Researcher: The target is bis(5'-nucleosyl)-tetraphosphatase [asymmetrical] from Bdellovibrio.

Target sequence: MKSNVLSAGVIPFLNEKPLRFLLLRSYNYWDFPKGEVEEGEDPFLAAQRELKEETGLEPYKFPFKKEFIETEPYGKGKVARYYIAEMNTDKVVLGINEELGRPEHQQYKWMTYEEALEVTVPRLQRVLKWVNAKLS

Starting nanobody, numbered sequentially along its chain: DVQLVESGGGLVQPGGSLRLSCAASESIFRGYSMAWYRQGPGEQRELVAVISSGGGTSYADSVKGRFTISRDNAKNMVYLLMSNLRPEDTAVYYCNRIGSKPWGQGTQVTVSS

The two are predicted to dock like this:
Amino acid sequence: MKSNVLSAGVIPFLNEKPLRFLLLRSYNYWDFPKGEVEEGEDPFLAAQRELKEETGLEPYKFPFKKEFIETEPYGKGKVARYYIAEMNTDKVVLGINEELGRPEHQQYKWMTYEEALEVTVPRLQRVLKWVNAKLS
Amino acid sequence: DVQLVESGGGLVQPGGSLRLSCAASESIFRGYSMAWYRQGPGEQRELVAVISSGGGTSYADSVKGRFTISRDNAKNMVYLLMSNLRPEDTAVYYCNRIGSKPWGQGTQVTVSS
């Protein structure tokens, strides 16, 4: 089995007061839009592809270009890489997972920083703290 | 397009130790998680250890407690300290950034039985 898996994702935000971040829920687990980087695929483009597939959104702009944070290793050595993107719409259409025949995520929410910290695991709380510092 | 250079391999007796080194350019190293992989004769390449830019680590079950990955961010170096080596650790060892190509030449580790 392969044990080297990079996932890439986008931290989507709305430039409002307070800032709001898009999170997606699968079961009781909240995360940003992300997915596995395919062989030969640029991770920055993979993050955008996953955003589009999972939410229908496209980035309005990348205020920090290709700057990123990677999570600590988790599972069997997986790492997730996240880029920050500003959105100009809050309209989300949850994507259908064709293998499941239903949405992979049951819910989405535009959360404040504090709300997101309350529902995310420590691995993502570190990401949230980083993005909050970048946007402040 | 930027190469990593692995070194420190060699022939060692079972129970012995080796320290592998990996020199990388700043552009491939800075901010990225780095990993050691290995490929034994006739085997698929497998992940051995991962280290994040912040120093968090993960190990394959087969090497836990025997191998230690570390990094020196100032020198753009990654290390793999291998202890209590076994014949099944015989492989070419590769260092790379997670999700990256191309692969370097690797460094051969041979544990004689």

Modeller: The complexes are computer models, so every structure and binding outcome here is predicted rather than measured.

Researcher: What happens on mutating the binder's serine 33 to tyrosine, in CDR1?

Modeller: It scores about level with the starting design, which remains the baseline. Ser33 hydrogen-bonds to target Glu70 through both backbone and side chain. With tyrosine, the nanobody adopts a different pose: Tyr33 lies against target Leu14, Tyr60, Glu86 and Asn88, and hydrogen-bonds to Glu86 and the backbones of Asn15, Met87 and Asn88. The tie therefore doesn't show that tyrosine fits the original site.

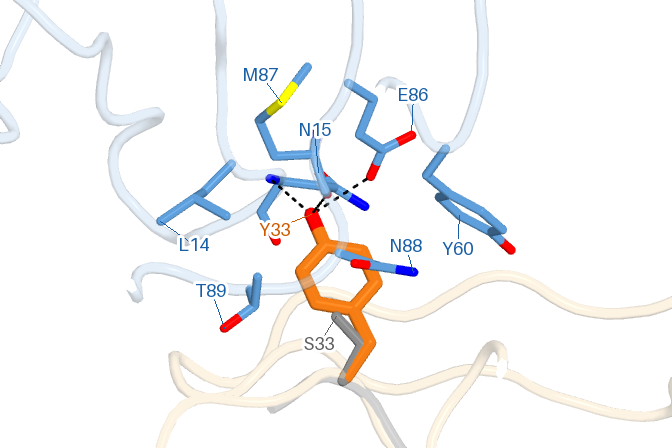
Serine 33 to tyrosine, with the old binder laid onto the new pose: old side chain gray, new one orange, and target residues including Leu14, Tyr60 and Glu86 blue. Throughout, dashed lines are the polar contacts of just the one model drawn; only those that persist from model to model count as bonds in the text.

Researcher: And next door, tyrosine 32 to phenylalanine?

Modeller: That scores far below the baseline. Tyr32 rests against target Phe68 and Arg81, both suitable partners for an aromatic ring. Phenylalanine keeps the ring, yet the variant cannot be placed reliably. The hydroxyl seems to matter, though the contacts don't show why.

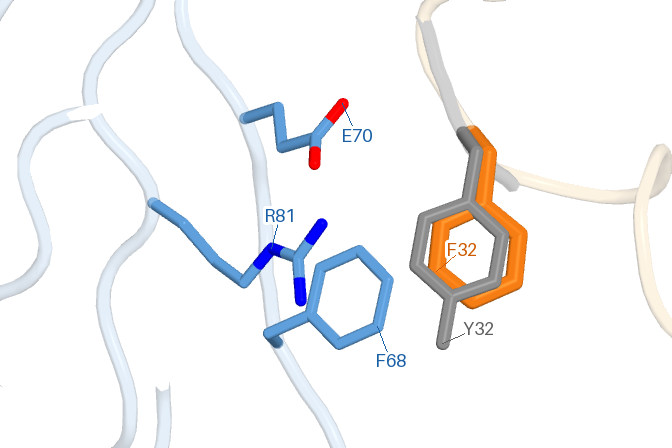
Tyrosine 32 to phenylalanine, beside target Phe68, Glu70 and Arg81.

Researcher: What about isoleucine 98 to alanine, in CDR3?

Modeller: The variant falls far below the baseline. Ile98 makes a hydrophobic contact with target Leu6, while alanine yields no dependable pose. A lone methyl group probably leaves too much of that space empty.

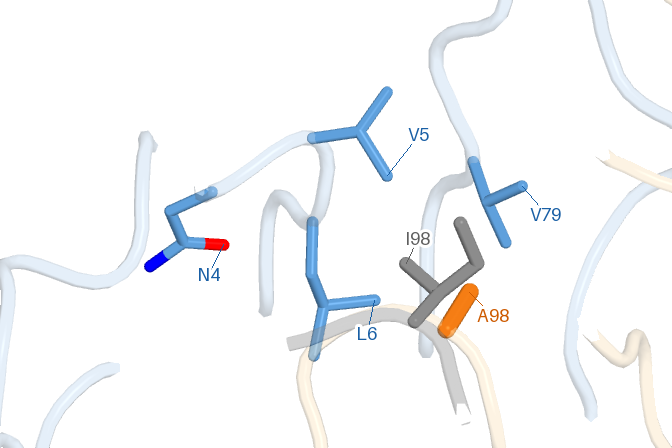
Isoleucine 98 to alanine, near target Val5, Leu6 and Val79.

Researcher: How does tyrosine 32 to tryptophan fare?

Modeller: It scores far below the baseline. Where tyrosine sits against target Phe68 and Arg81, tryptophan leaves the whole arrangement uncertain. Its larger double ring may be a poor match for that surface.

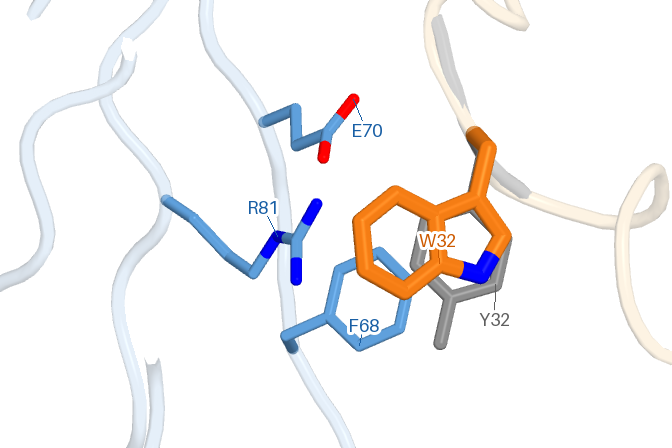
Tyrosine 32 to tryptophan, laid onto the earlier pose by target Phe68, Glu70 and Arg81.

Researcher: What does lysine 101 to asparagine do in CDR3?

Modeller: This one scores below the baseline. Lys101 forms a salt bridge with target Glu39, whereas the shorter, neutral asparagine only grazes target Gly40. Losing charge and reach plausibly explains the drop.

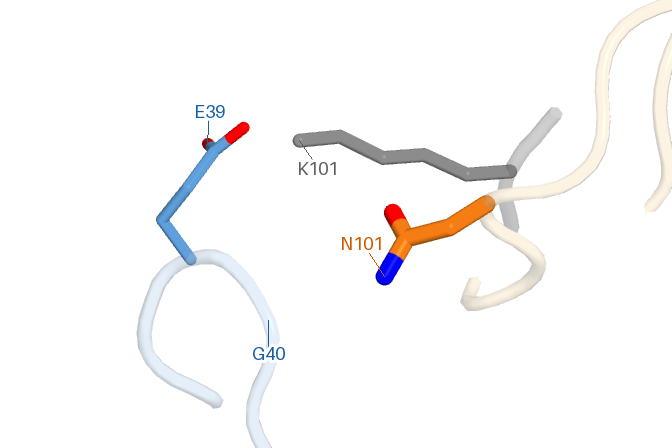
Lysine 101 to asparagine, with target Glu39 and Gly40.

Researcher: And isoleucine 98 to valine?

Modeller: It scores above the starting design and becomes the baseline. Isoleucine contacts target Leu6, but valine nestles among Val5, Leu6 and Val79 and adds a backbone hydrogen bond to target Arg81. Being one carbon smaller yet still branched, it may let the loop settle closer. Elsewhere, binder Tyr37 meets target Ser3, and binder Arg97 comes near target Arg81, a potentially repulsive pairing.

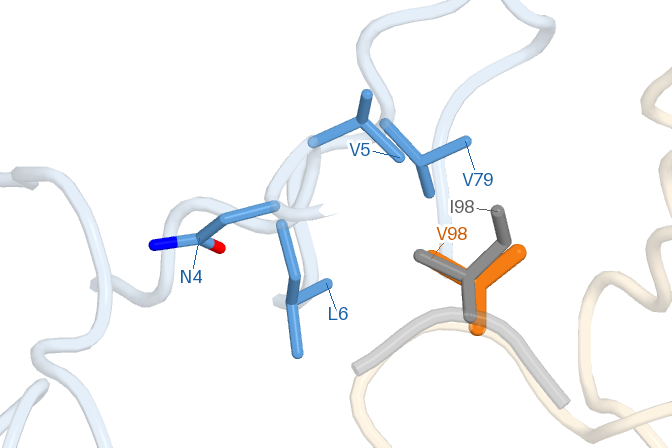
Isoleucine 98 to valine, among target Val5, Leu6 and Val79.

Researcher: With Val98 carried forward, what about glycine 99 to isoleucine?

Modeller: That lands far below the baseline. Gly99, in CDR3, only brushes target Leu6, and with isoleucine no convincing complex emerges. The loop may need glycine's flexibility or its lack of bulk.

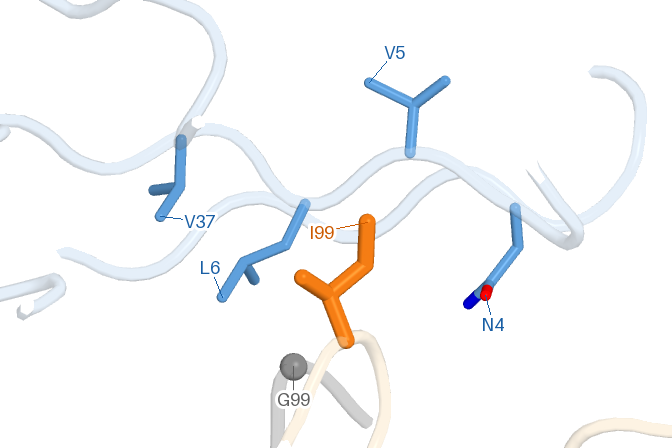
Glycine 99 to isoleucine, near target Val5, Leu6 and Val37.

Researcher: How does tyrosine 32 to phenylalanine behave on this baseline?

Modeller: It scores far below it. This time the ring keeps its contacts with target Phe68 and Arg81. Binder Leu47 even gains contact with target Val5, and binder Ser58 a hydrogen bond to the backbone of target Gly77. These contacts don't explain the loss.

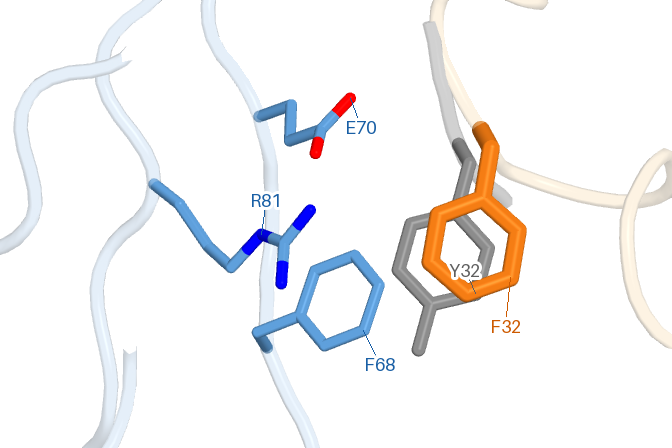
Tyrosine 32 to phenylalanine, shown with target Phe68, Glu70 and Arg81.

Researcher: What comes of valine 98 to phenylalanine?

Modeller: The variant scores far below the baseline. Valine's fit against target Val5, Leu6 and Val79 gives way to an unreliable pose. Together with alanine and isoleucine, this suggests a hydrophobic site with a narrow size tolerance.

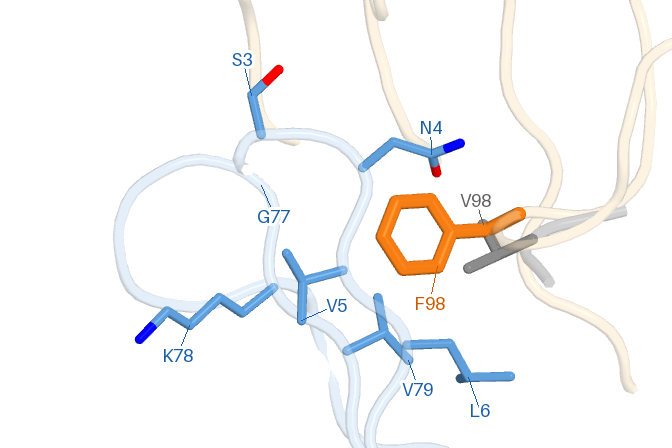
Valine 98 to phenylalanine, by target Val5, Leu6 and Val79.

Researcher: And glycine 99 to arginine?

Modeller: It comes in far below the baseline. Glycine's light touch on target Leu6 is replaced by no trustworthy placement. Since hydrophobic and charged replacements both do badly, size or backbone shape is the likelier constraint.

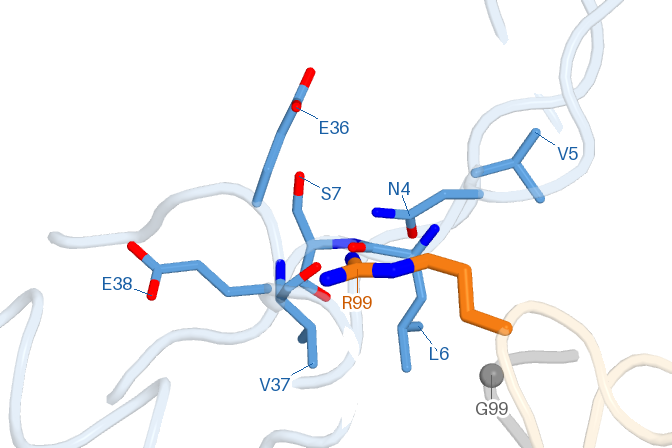
Glycine 99 to arginine, laid onto the earlier pose near target Leu6, Glu36 and Glu38.

Researcher: What about serine 33 to glutamate?

Modeller: Glutamate scores far below the baseline. Ser33 now touches target Val79 as well as hydrogen-bonding to Glu70, while the variant has no well-defined pose. A longer, negative side chain could crowd the site and repel Glu70.

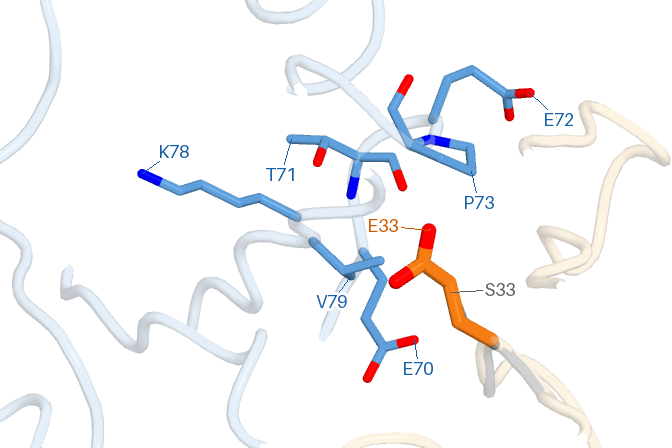
Serine 33 to glutamate, laid onto the earlier pose near target Glu70, Glu72 and Val79.

Researcher: And the opposite charge, serine 33 to lysine?

Modeller: That also scores far below the baseline. Lysine could in principle pair with target Glu70, but no reliable complex replaces serine's hydrogen-bonded arrangement. With tyrosine changing the pose too, the original site seems to need a small residue.

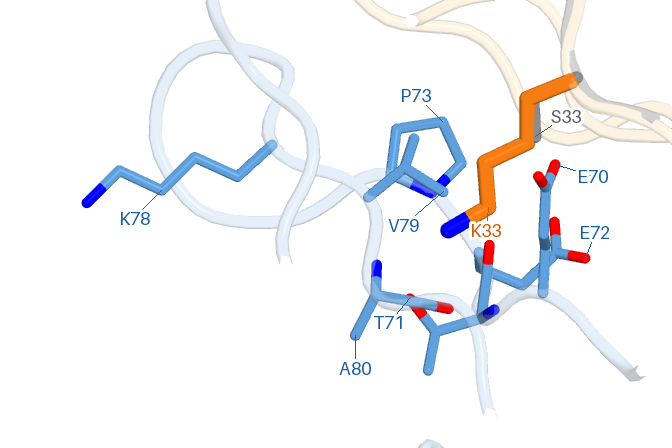
Serine 33 to lysine, laid onto the earlier pose near target Glu70, Lys78 and Val79.

Researcher: In CDR2, what does serine 58 to tryptophan do?

Modeller: It scores above the baseline and is kept alongside Val98. Serine leans on target Pro73 alone. Tryptophan spreads across Pro73, Lys76 and Gly77 and hydrogen-bonds to the backbone of target Gly75. Its broad ring and NH donor appear to suit this loop, enough to outweigh losing binder Tyr37's contact with target Ser3 and binder Lys101's salt bridge with target Glu39.

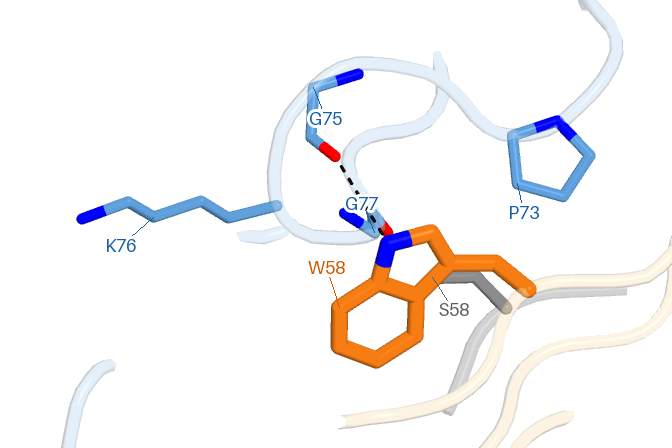
Serine 58 to tryptophan, against target Pro73, Gly75, Lys76 and Gly77.

Researcher: With Trp58 in the baseline, how does tyrosine 32 to tryptophan do?

Modeller: It scores far below that baseline. Trp32 still meets target Phe68 and Arg81, but binder Val98 loses its backbone hydrogen bond to Arg81, and binder Arg97 is no longer close to that residue. The bigger ring may disturb how CDR3 sits there.

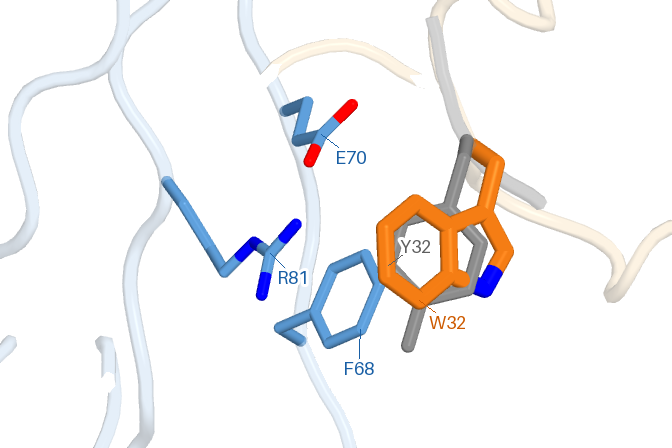
Tyrosine 32 to tryptophan, beside target Phe68, Glu70 and Arg81.

Researcher: And tryptophan 58 to glycine?

Modeller: The variant drops far below the baseline. Glycine merely skims target Pro73 and Gly77, and the hydrogen bond to Gly75 disappears. Binder Ser33 and Val98 also lose contact with target Val79, suggesting a wider shift. A new salt bridge from binder Asp61 to target Lys76 doesn't compensate.

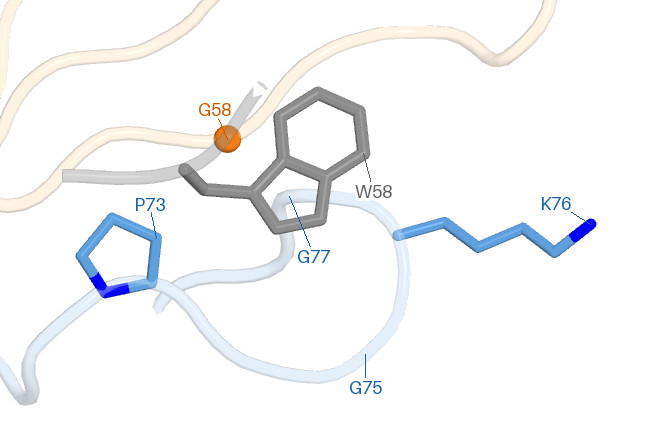
Tryptophan 58 to glycine, with target Pro73, Gly75, Lys76 and Gly77.

Researcher: What about serine 52 to tyrosine, also in CDR2?

Modeller: That mutation scores far below the baseline. Ser52 sits against target Glu72 and hydrogen-bonds to it, whereas the variant's placement is uncertain. Tyrosine has a hydroxyl too, but probably holds it too far out on too bulky a ring.

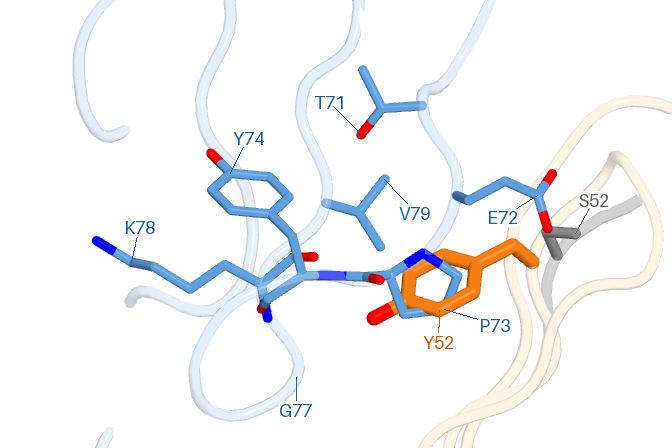
Serine 52 to tyrosine, laid onto the earlier pose near target Glu72, Pro73 and Tyr74.

Researcher: And threonine 57 to tryptophan?

Modeller: It scores about the same, so the baseline keeps threonine. Either residue at this CDR2 position makes only glancing contact with target Pro73, so the extra bulk apparently adds little to the interface.

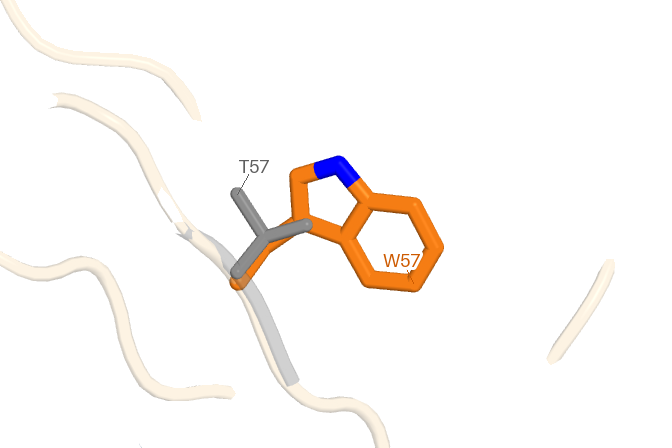
Threonine 57 to tryptophan, with no target residue close enough to be drawn.

Researcher: Which design is best overall?

Modeller: The one combining isoleucine 98 to valine with serine 58 to tryptophan. It scores far above the starting design, and its interface is predicted with confidence.

Final sequence: DVQLVESGGGLVQPGGSLRLSCAASESIFRGYSMAWYRQGPGEQRELVAVISSGGGTWYADSVKGRFTISRDNAKNMVYLLMSNLRPEDTAVYYCNRVGSKPWGQGTQVTVSS

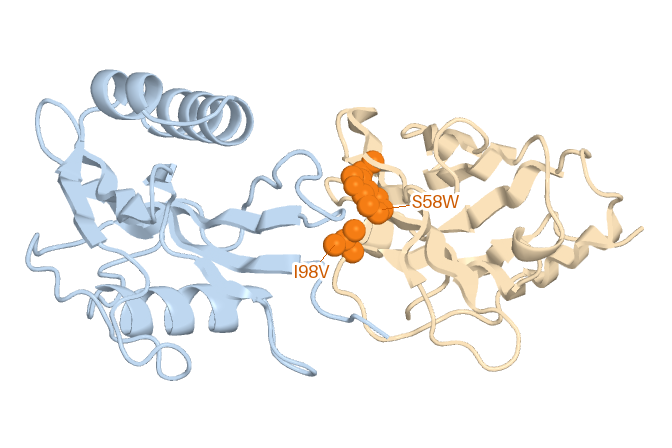
The whole final complex, with the target pale blue, the binder pale orange and the side chains that differ from the start as orange spheres.

Researcher: So what does this target want from a binder?

Modeller: The predictions favor a compact, branched hydrophobic residue at binder position 98, valine against target Val5, Leu6 and Val79. At 58 they favor a broad ring that can donate a hydrogen bond, tryptophan along the target loop from Pro73 to Gly77. Position 32 does best with tyrosine against target Phe68 and Arg81, while small, polar serines at 33 and 52 suit target Glu70 and Glu72. Lysine is preferred over asparagine at 101, near target Glu39, at least in the starting design.

They disfavor other aromatic rings at 32, long charged residues at 33, bulk at 52 or in place of Gly99, glycine at 58, and side chains as small as alanine or as large as phenylalanine at 98.